Design review of a nanobody against an NlpC/P60 domain protein

The nanobody covered a patch of helices and neighboring loops on an NlpC/P60 domain-containing protein from Chitinophagaceae. The helices presented aromatic and polar side chains, while the loops offered proline, valines and an aspartate. All structures and binding effects described here were computed rather than measured, and could be mistaken.

Target sequence: MRIVALLFLALTTACKYYNGKIPTSPAVEDSTEMVQAKAEIPADVEKQKPIPLQANTNNTTGNTINTGNTKPEQLLAFANSLIGVKYRYGSSDPVNGFDCSGFITYVFNHFSIAVPRSSIDFTHYNTHIDIKQAKPGDLILFTGTDSTIREVGHMGIINSVHNDQVEFIHSSSGKANGVTITPLNVYYLGRFVKVIRVFNF

Starting nanobody: QVQLVESGGGLVQAGGSLRLSCAASGSTSSIKIMGWYRQAPGKQRDFLAVIDNAGFTYYADSVKGRFTISRDNAKNTAYLQMNSLKVEDTAVYYCAALVIGGGAKSYWGQGTQVTVSS

Backbone model:
Amino acid sequence: MRIVALLFLALTTACKYYNGKIPTSPAVEDSTEMVQAKAEIPADVEKQKPIPLQANTNNTTGNTINTGNTKPEQLLAFANSLIGVKYRYGSSDPVNGFDCSGFITYVFNHFSIAVPRSSIDFTHYNTHIDIKQAKPGDLILFTGTDSTIREVGHMGIINSVHNDQVEFIHSSSGKANGVTITPLNVYYLGRFVKVIRVFNF
Amino acid sequence: QVQLVESGGGLVQAGGSLRLSCAASGSTSSIKIMGWYRQAPGKQRDFLAVIDNAGFTYYADSVKGRFTISRDNAKNTAYLQMNSLKVEDTAVYYCAALVIGGGAKSYWGQGTQVTVSS
Repeated sequence: MRIVALLFLALTTACKYYNGKIPTSPAVEDSTEMVQAKAEIPADVEKQKPIPLQANTNNTTGNTINTGNTKPEQLLAFANSLIGVKYRYGSSDPVNGFDCSGFITYVFNHFSIAVPRSSIDFTHYNTHIDIKQAKPGDLILFTGTDSTIREVGHMGIINSVHNDQVEFIHSSSGKANGVTITPLNVYYLGRFVKVIRVFNF
Repeated sequence: QVQLVESGGGLVQAGGSLRLSCAASGSTSSIKIMGWYRQAPGKQRDFLAVIDNAGFTYYADSVKGRFTISRDNAKNTAYLQMNSLKVEDTAVYYCAALVIGGGAKSYWGQGTQVTVSS
């Protein structure tokens, strides 16, 4: 008899006023991502950003993520090994799951690379790169689900670039409900904010 | 399948130490990550620490420096060394394991009670 299971069942009535909106079940961005452009468009993500930051407090002044001797291929191999880990708002541990920036935190911290905890705090890090010059390992930043608010609310790691097609790996609360690879399709282009380069190529 | 059994819980004075063990059985070669979590009455289950099969660790800020996770792959056992215990550490402590393959699947133990008295 799982007490945890009862907890989730009971929360269906108690969670209607949760400010961060606990995803009592796979909370999804409803029909807003119904773009049929390419393969299944994984649902988008949220603007929810946990605020628990490591060294991000002074990072609005143009700090730099320092990847040291880590190669982008090494980091991406580790990130890909987490495909299927569930999405979980406010979480950065792989057993409970990851939110968008919690996935980034877990992956980079695996290599002893300090990064901000919240996706919005990446906004002013490192060097902005034109999307046409993006390379695997670059970070890609998006708005939350309301693309008219141009504030960063979601992010991923560019996984591959082939024939001008960009794919990124991220933790998404949508249909994949976890770590997945998504093409930079019409939906995510509408939410696109910037690419930042964190590796030395 | 994977079964997890926690042990080592009990009553301890504030400032004291306790070591929890989690023995895994079943399809243990597929376990990529083992971790420790806790749940106090009326609260959500909190993350404490995880360790992967290569020995890399990740901790919650609330226990960093006081708790140490370790793993003996030959015994399929994870450990949580808890030092400088506080009354706030009173909870049921759960072991978890994550198997990653065609998808991710988590397994949970039944928990062991830790009570820290002032």

Residues are numbered sequentially along each chain, not by an antibody convention. Each trial mutated the nanobody and was compared with the current lead, initially the starting design.

The first trial was Leu98Met, in CDR3, where leucine packed against the target's Pro94. Target binding was predicted to diminish, and the mutant had no reliable pose. Methionine is just as nonpolar but unbranched and more flexible, so the proline may have needed leucine's particular shape.

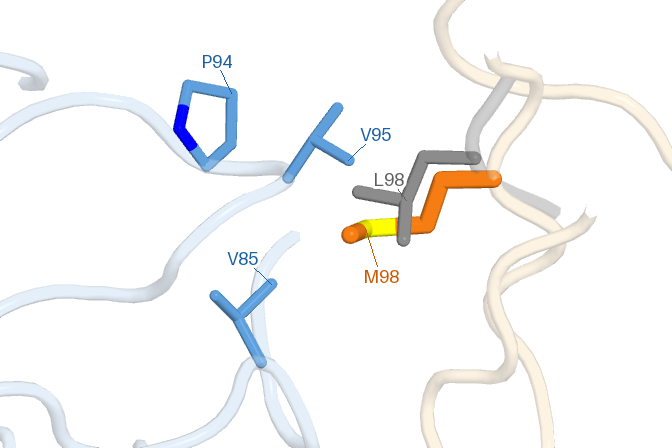
Leu98Met beside the target's Val85, Pro94 and Val95, with the old side chain gray, the new one orange and target residues blue. Each close-up shows one of several predicted models, with close polar atoms joined by dashes; the description keeps to bonds found in a majority of the models.

Leu98Val put a shorter branched side chain at the same contact with Pro94. The computed result was a probable loss in affinity. No dependable pose emerged, but valine may simply have lacked the reach.

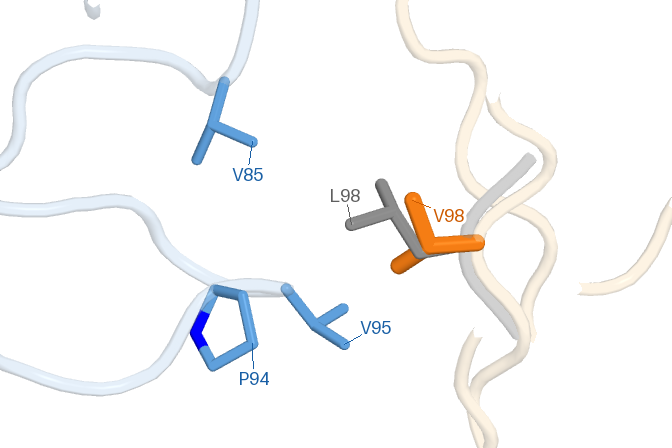
Leu98Val laid onto the earlier design's pose, near the target's Val85, Pro94 and Val95.

The next trial paired Val50Phe in CDR2 with Ala104Asn in CDR3. The valine had rested on the target's Pro94 and the alanine on its Val85. Our calculations indicated that the pair disfavored complex formation, and they could not place the mutant with confidence. Crowding by the ring or a polar amide against valine could each have been responsible.

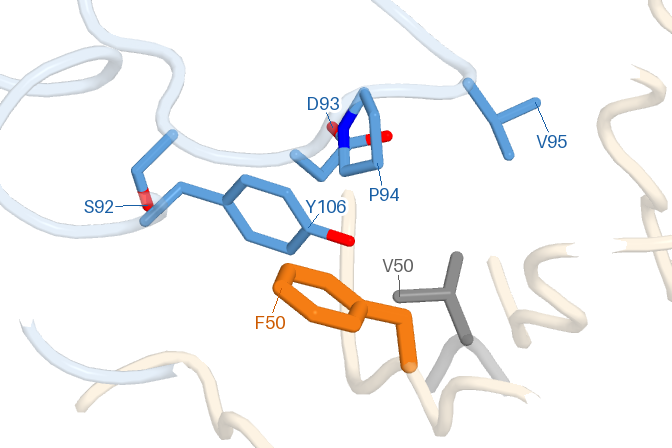
Val50Phe with the target's Ser92, Asp93, Pro94, Val95 and Tyr106.

Phe56Tyr added a hydroxyl to a CDR2 ring that lay against the target's His110. Predicted binding was about the same, and the current lead was kept. The pose shifted, but tyrosine still packed on His110 and its hydroxyl found no partner on the target, which probably explained the indifference.

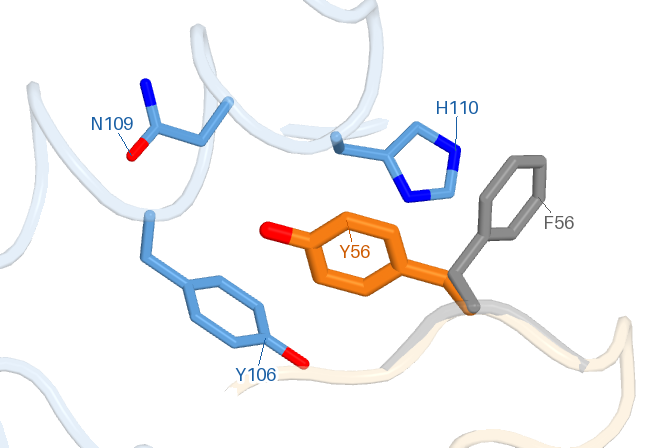
Phe56Tyr near the target's Tyr106, Asn109 and His110, with the old binder laid onto the new pose.

Leu98Glu introduced a charge where leucine met the target's Pro94. My read of the calculation was a probable drop in affinity, with no trustworthy pose. Burying a carboxylate against a nonpolar ring is costly, though the methionine and valine results suggested that shape mattered as well.

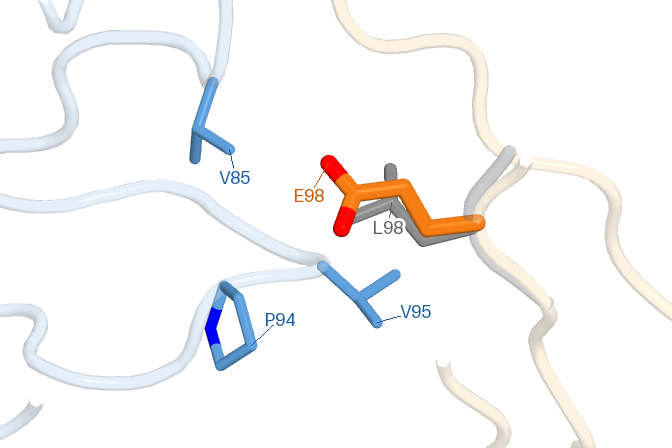
Leu98Glu laid onto the earlier design's pose, beside the target's Val85, Pro94 and Val95.

Ala96Val enlarged a residue at the base of CDR3 that only grazed the target's Val95. The calculations indicated that this disfavored the complex, and the binding mode became uncertain. There may have been no room for the extra methyl groups, either at the interface or within the nanobody.

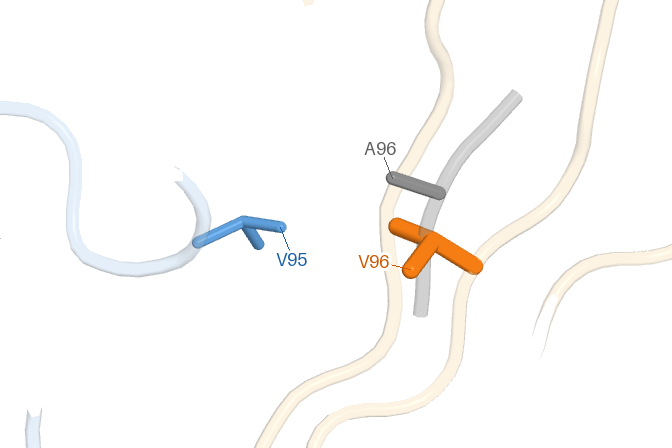
Ala96Val next to the target's Val95.

Tyr58Phe removed the hydroxyl from a CDR2 residue that hydrogen-bonded to the target's Ser92 and packed on Ser92, Tyr106 and Asn109. Predicted binding was enhanced, and the mutant became the current lead. In a shifted pose, phenylalanine gave up the hydrogen bond, kept the packing and also reached Thr105. Settling the ring against the helix was apparently worth more than the polar contact.

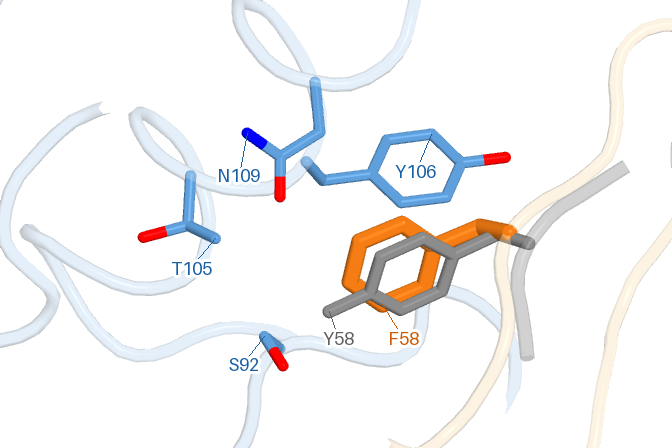
Tyr58Phe among the target's Ser92, Thr105, Tyr106 and Asn109.

Phe56His and Ile100Val were then tried together. Phe56 packed on the target's His110, while Ile100, in CDR3, now lay on its Val85. The prediction was a large loss in affinity, without a credible pose. Both mutations reduced nonpolar surface, a plausible cause, but their effects could not be separated.

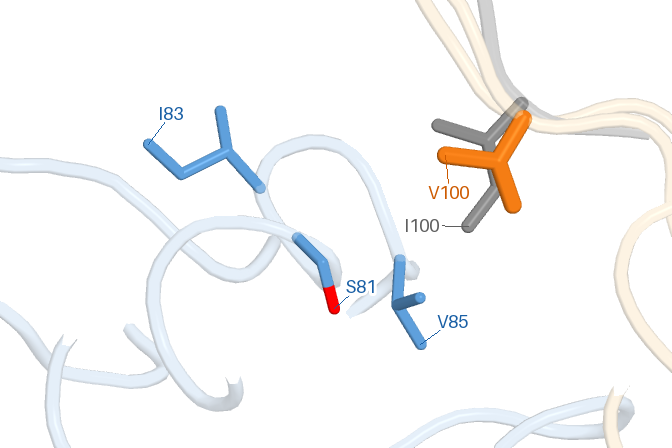
Ile100Val laid onto the earlier design's pose, near the target's Ser81, Ile83 and Val85.

Thr57Gln changed a CDR2 residue that had no persistent contact with the target. Our calculations indicated that it favored complex formation, and it was carried forward. The pose moved, yet glutamine made no steady contact either, so the contacts did not explain the gain. An indirect effect on the flanking aromatic residues was one possibility.

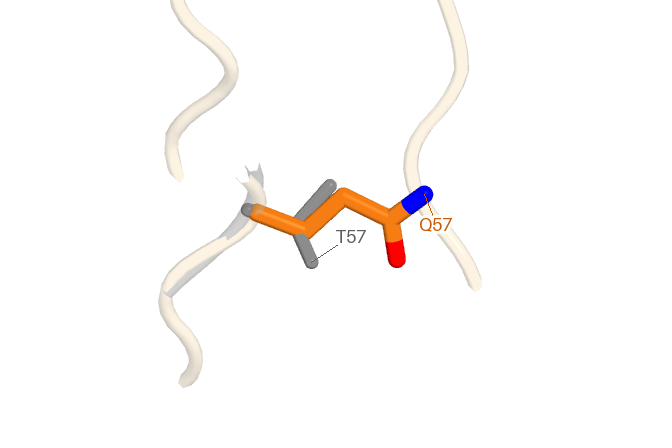
Thr57Gln with the old binder laid onto the new pose and no target residue close enough to be drawn.

Phe56Tyr returned, this time with Ile100Leu. In the current lead, Phe56 packed on the target's Phe78, Tyr106, Asn109 and His110, and Ile100 on Val85. Modelled binding improved, and both mutations were kept. The pose shifted, with leucine still on Val85, while Tyr56 retained the ring's packing and added hydrogen bonds to the backbone of the target's Tyr106 and His110. The intervening mutations may have positioned the hydroxyl to find partners it had earlier lacked, although leucine could also have contributed.

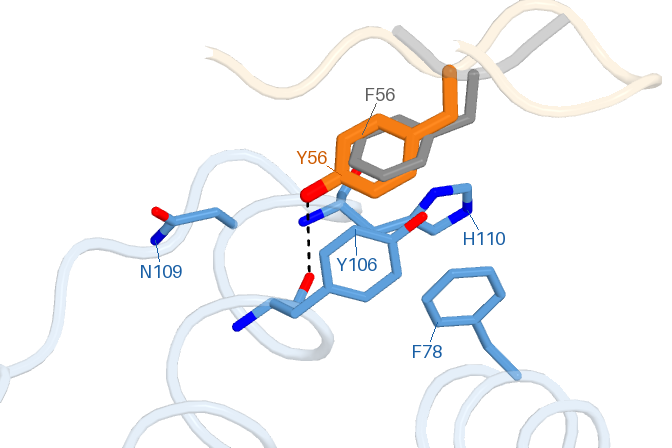
Phe56Tyr against the target's Phe78, Tyr106, Asn109 and His110.

The following trial combined Ala54Gly, at a CDR2 position with no lasting target contact, and Tyr56Phe, which removed that hydrogen-bonding hydroxyl. I read the prediction as a probable loss in affinity. Gly54 stayed clear of the target, and in the altered pose Phe56 lost both the backbone hydrogen bonds and the contact with Phe78. This fitted a useful role for the hydroxyl, but glycine might also have loosened the loop.

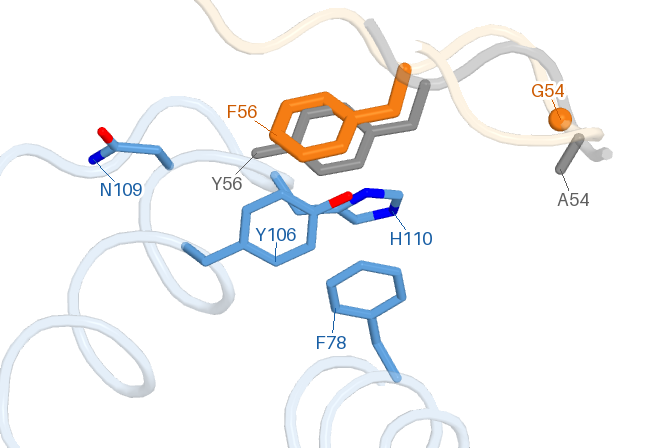
Tyr56Phe and Ala54Gly, with the target's Phe78, Tyr106, Asn109 and His110.

Ile33Thr in CDR1 was paired with Leu100Phe. The isoleucine had packed on the target's Pro94 and the leucine on its Val85. The calculations indicated that the pair favored the complex, making this the current lead. Thr33 stayed on Pro94, and Phe100 spanned Leu82 and Val85. Elsewhere, the nanobody's Ser106 gained a hydrogen bond to the backbone of the target's Val95, while its Leu98 lost a contact with that valine. Broader nonpolar packing and the new bond were both plausible sources of the gain.

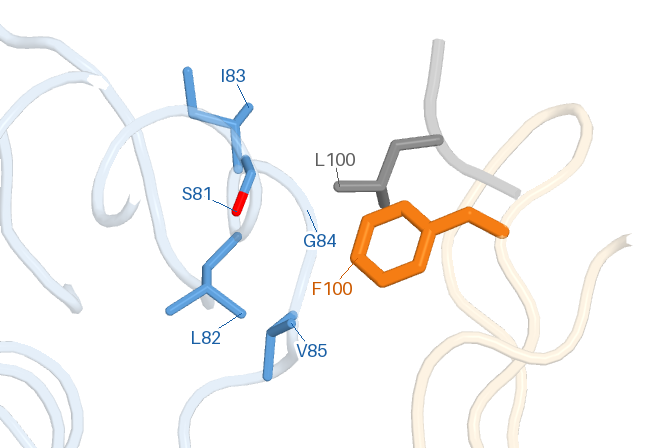
Leu100Phe beside the target's Ser81, Leu82, Ile83, Gly84 and Val85.

Phe58Met and Phe100His replaced the ring lying on the target's Ser92, Thr105, Tyr106 and Asn109 and the ring covering its Leu82 and Val85. Predicted binding was greatly diminished. In a changed pose, Met58 touched only Asp93 and Tyr106, and His100 moved to Ser81, packing on it and hydrogen-bonding to its backbone. The nanobody's Ala104 picked up the target's Gly84 and Val85, but Tyr56 lost Phe78 and its backbone hydrogen bonds. The new contacts seemed a poor trade for the aromatic packing, though neither mutation could be blamed alone.

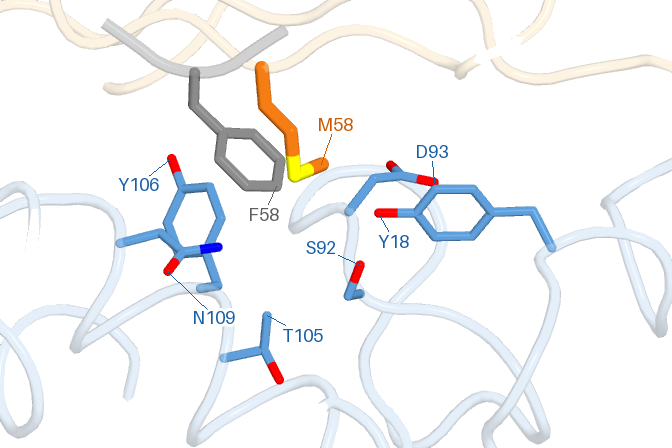
Phe58Met with the target's Tyr18, Ser92, Asp93, Thr105, Tyr106 and Asn109.

Ser106Ile replaced the nanobody's CDR3 serine that hydrogen-bonded to the backbone of the target's Val95. The computed verdict was a probable large loss in affinity. Isoleucine packed on Val95 and the pose shifted, but the side chain could no longer make the bond. This spot appeared to suit a small polar group better than nonpolar bulk.

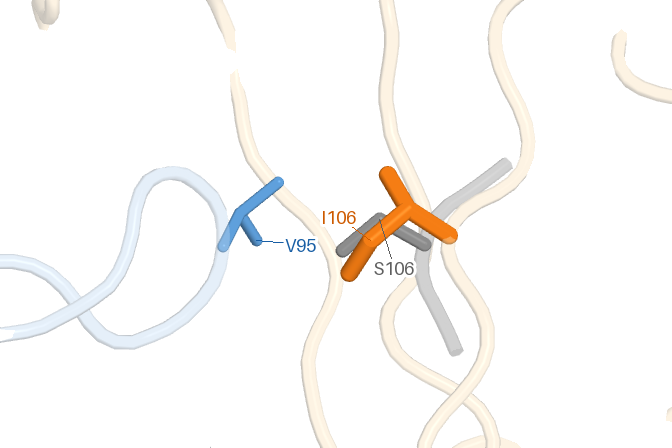
Ser106Ile next to the target's Val95.

Thr33Ile restored the original residue where threonine packed on the target's Pro94. Our calculations indicated that this strongly disfavored complex formation. Isoleucine still touched Pro94, but the hydrogen bond from the nanobody's Ser106 to the Val95 backbone disappeared. The smaller threonine probably let the surfaces settle so that this bond could form. The reversal showed that Thr33 mattered in the model, while leaving Phe100's own contribution unresolved.

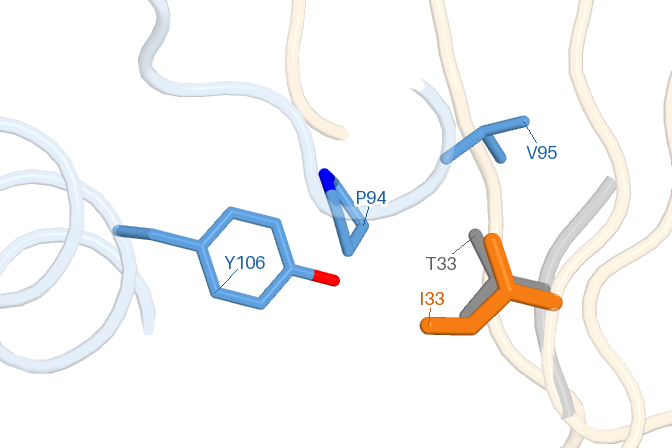
Thr33Ile near the target's Pro94, Val95 and Tyr106.

The best design overall was the lead from the Ile33Thr and Leu100Phe trial. Relative to the start, it carried Ile33Thr, Phe56Tyr, Thr57Gln, Tyr58Phe and Ile100Phe. It was predicted to bind far better, with a confidently modelled interface.

Final nanobody: QVQLVESGGGLVQAGGSLRLSCAASGSTSSIKTMGWYRQAPGKQRDFLAVIDNAGYQFYADSVKGRFTISRDNAKNTAYLQMNSLKVEDTAVYYCAALVFGGGAKSYWGQGTQVTVSS

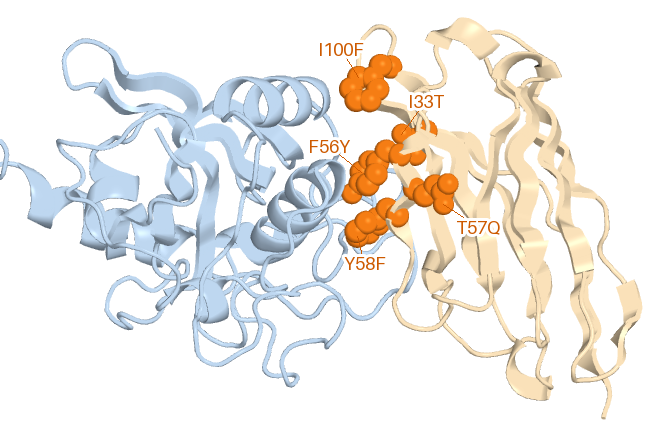
The whole final complex, with the target pale blue, the binder pale orange and side chains that differ from the start as orange spheres.

On the target's helical surface, the predictions favored aromatic side chains from CDR2: phenylalanine at 58 against Thr105, Tyr106 and Asn109, and tyrosine at 56 once its hydroxyl could reach the target backbone. Glutamine between them was preferred for reasons that remained unclear. On the loop running from the target's Asp93 to Val95, they favored a close fit, with the binder's Thr33, Val50 and Leu98 around Pro94 and its Ser106 bonded to the Val95 backbone. The framework residues Tyr37, Phe47 and Trp108 also held this loop, with Tyr37 hydrogen-bonding to Asp93, but were never varied. The target's Leu82 and Val85 accommodated a large nonpolar residue at binder position 100.

The predictions argued against replacing the binder's Leu98 with a shorter, more flexible or charged side chain, enlarging Ala96, or placing isoleucine at 33 or 106 in the final design. With less certainty, since these mutations came in pairs, they also discouraged histidine at 56 or 100, valine at 100, methionine at 58, phenylalanine at 50, glycine at 54 and asparagine at 104. Overall they favored rings against the helices, snug packing around the proline, and hydroxyls placed to meet the target's backbone.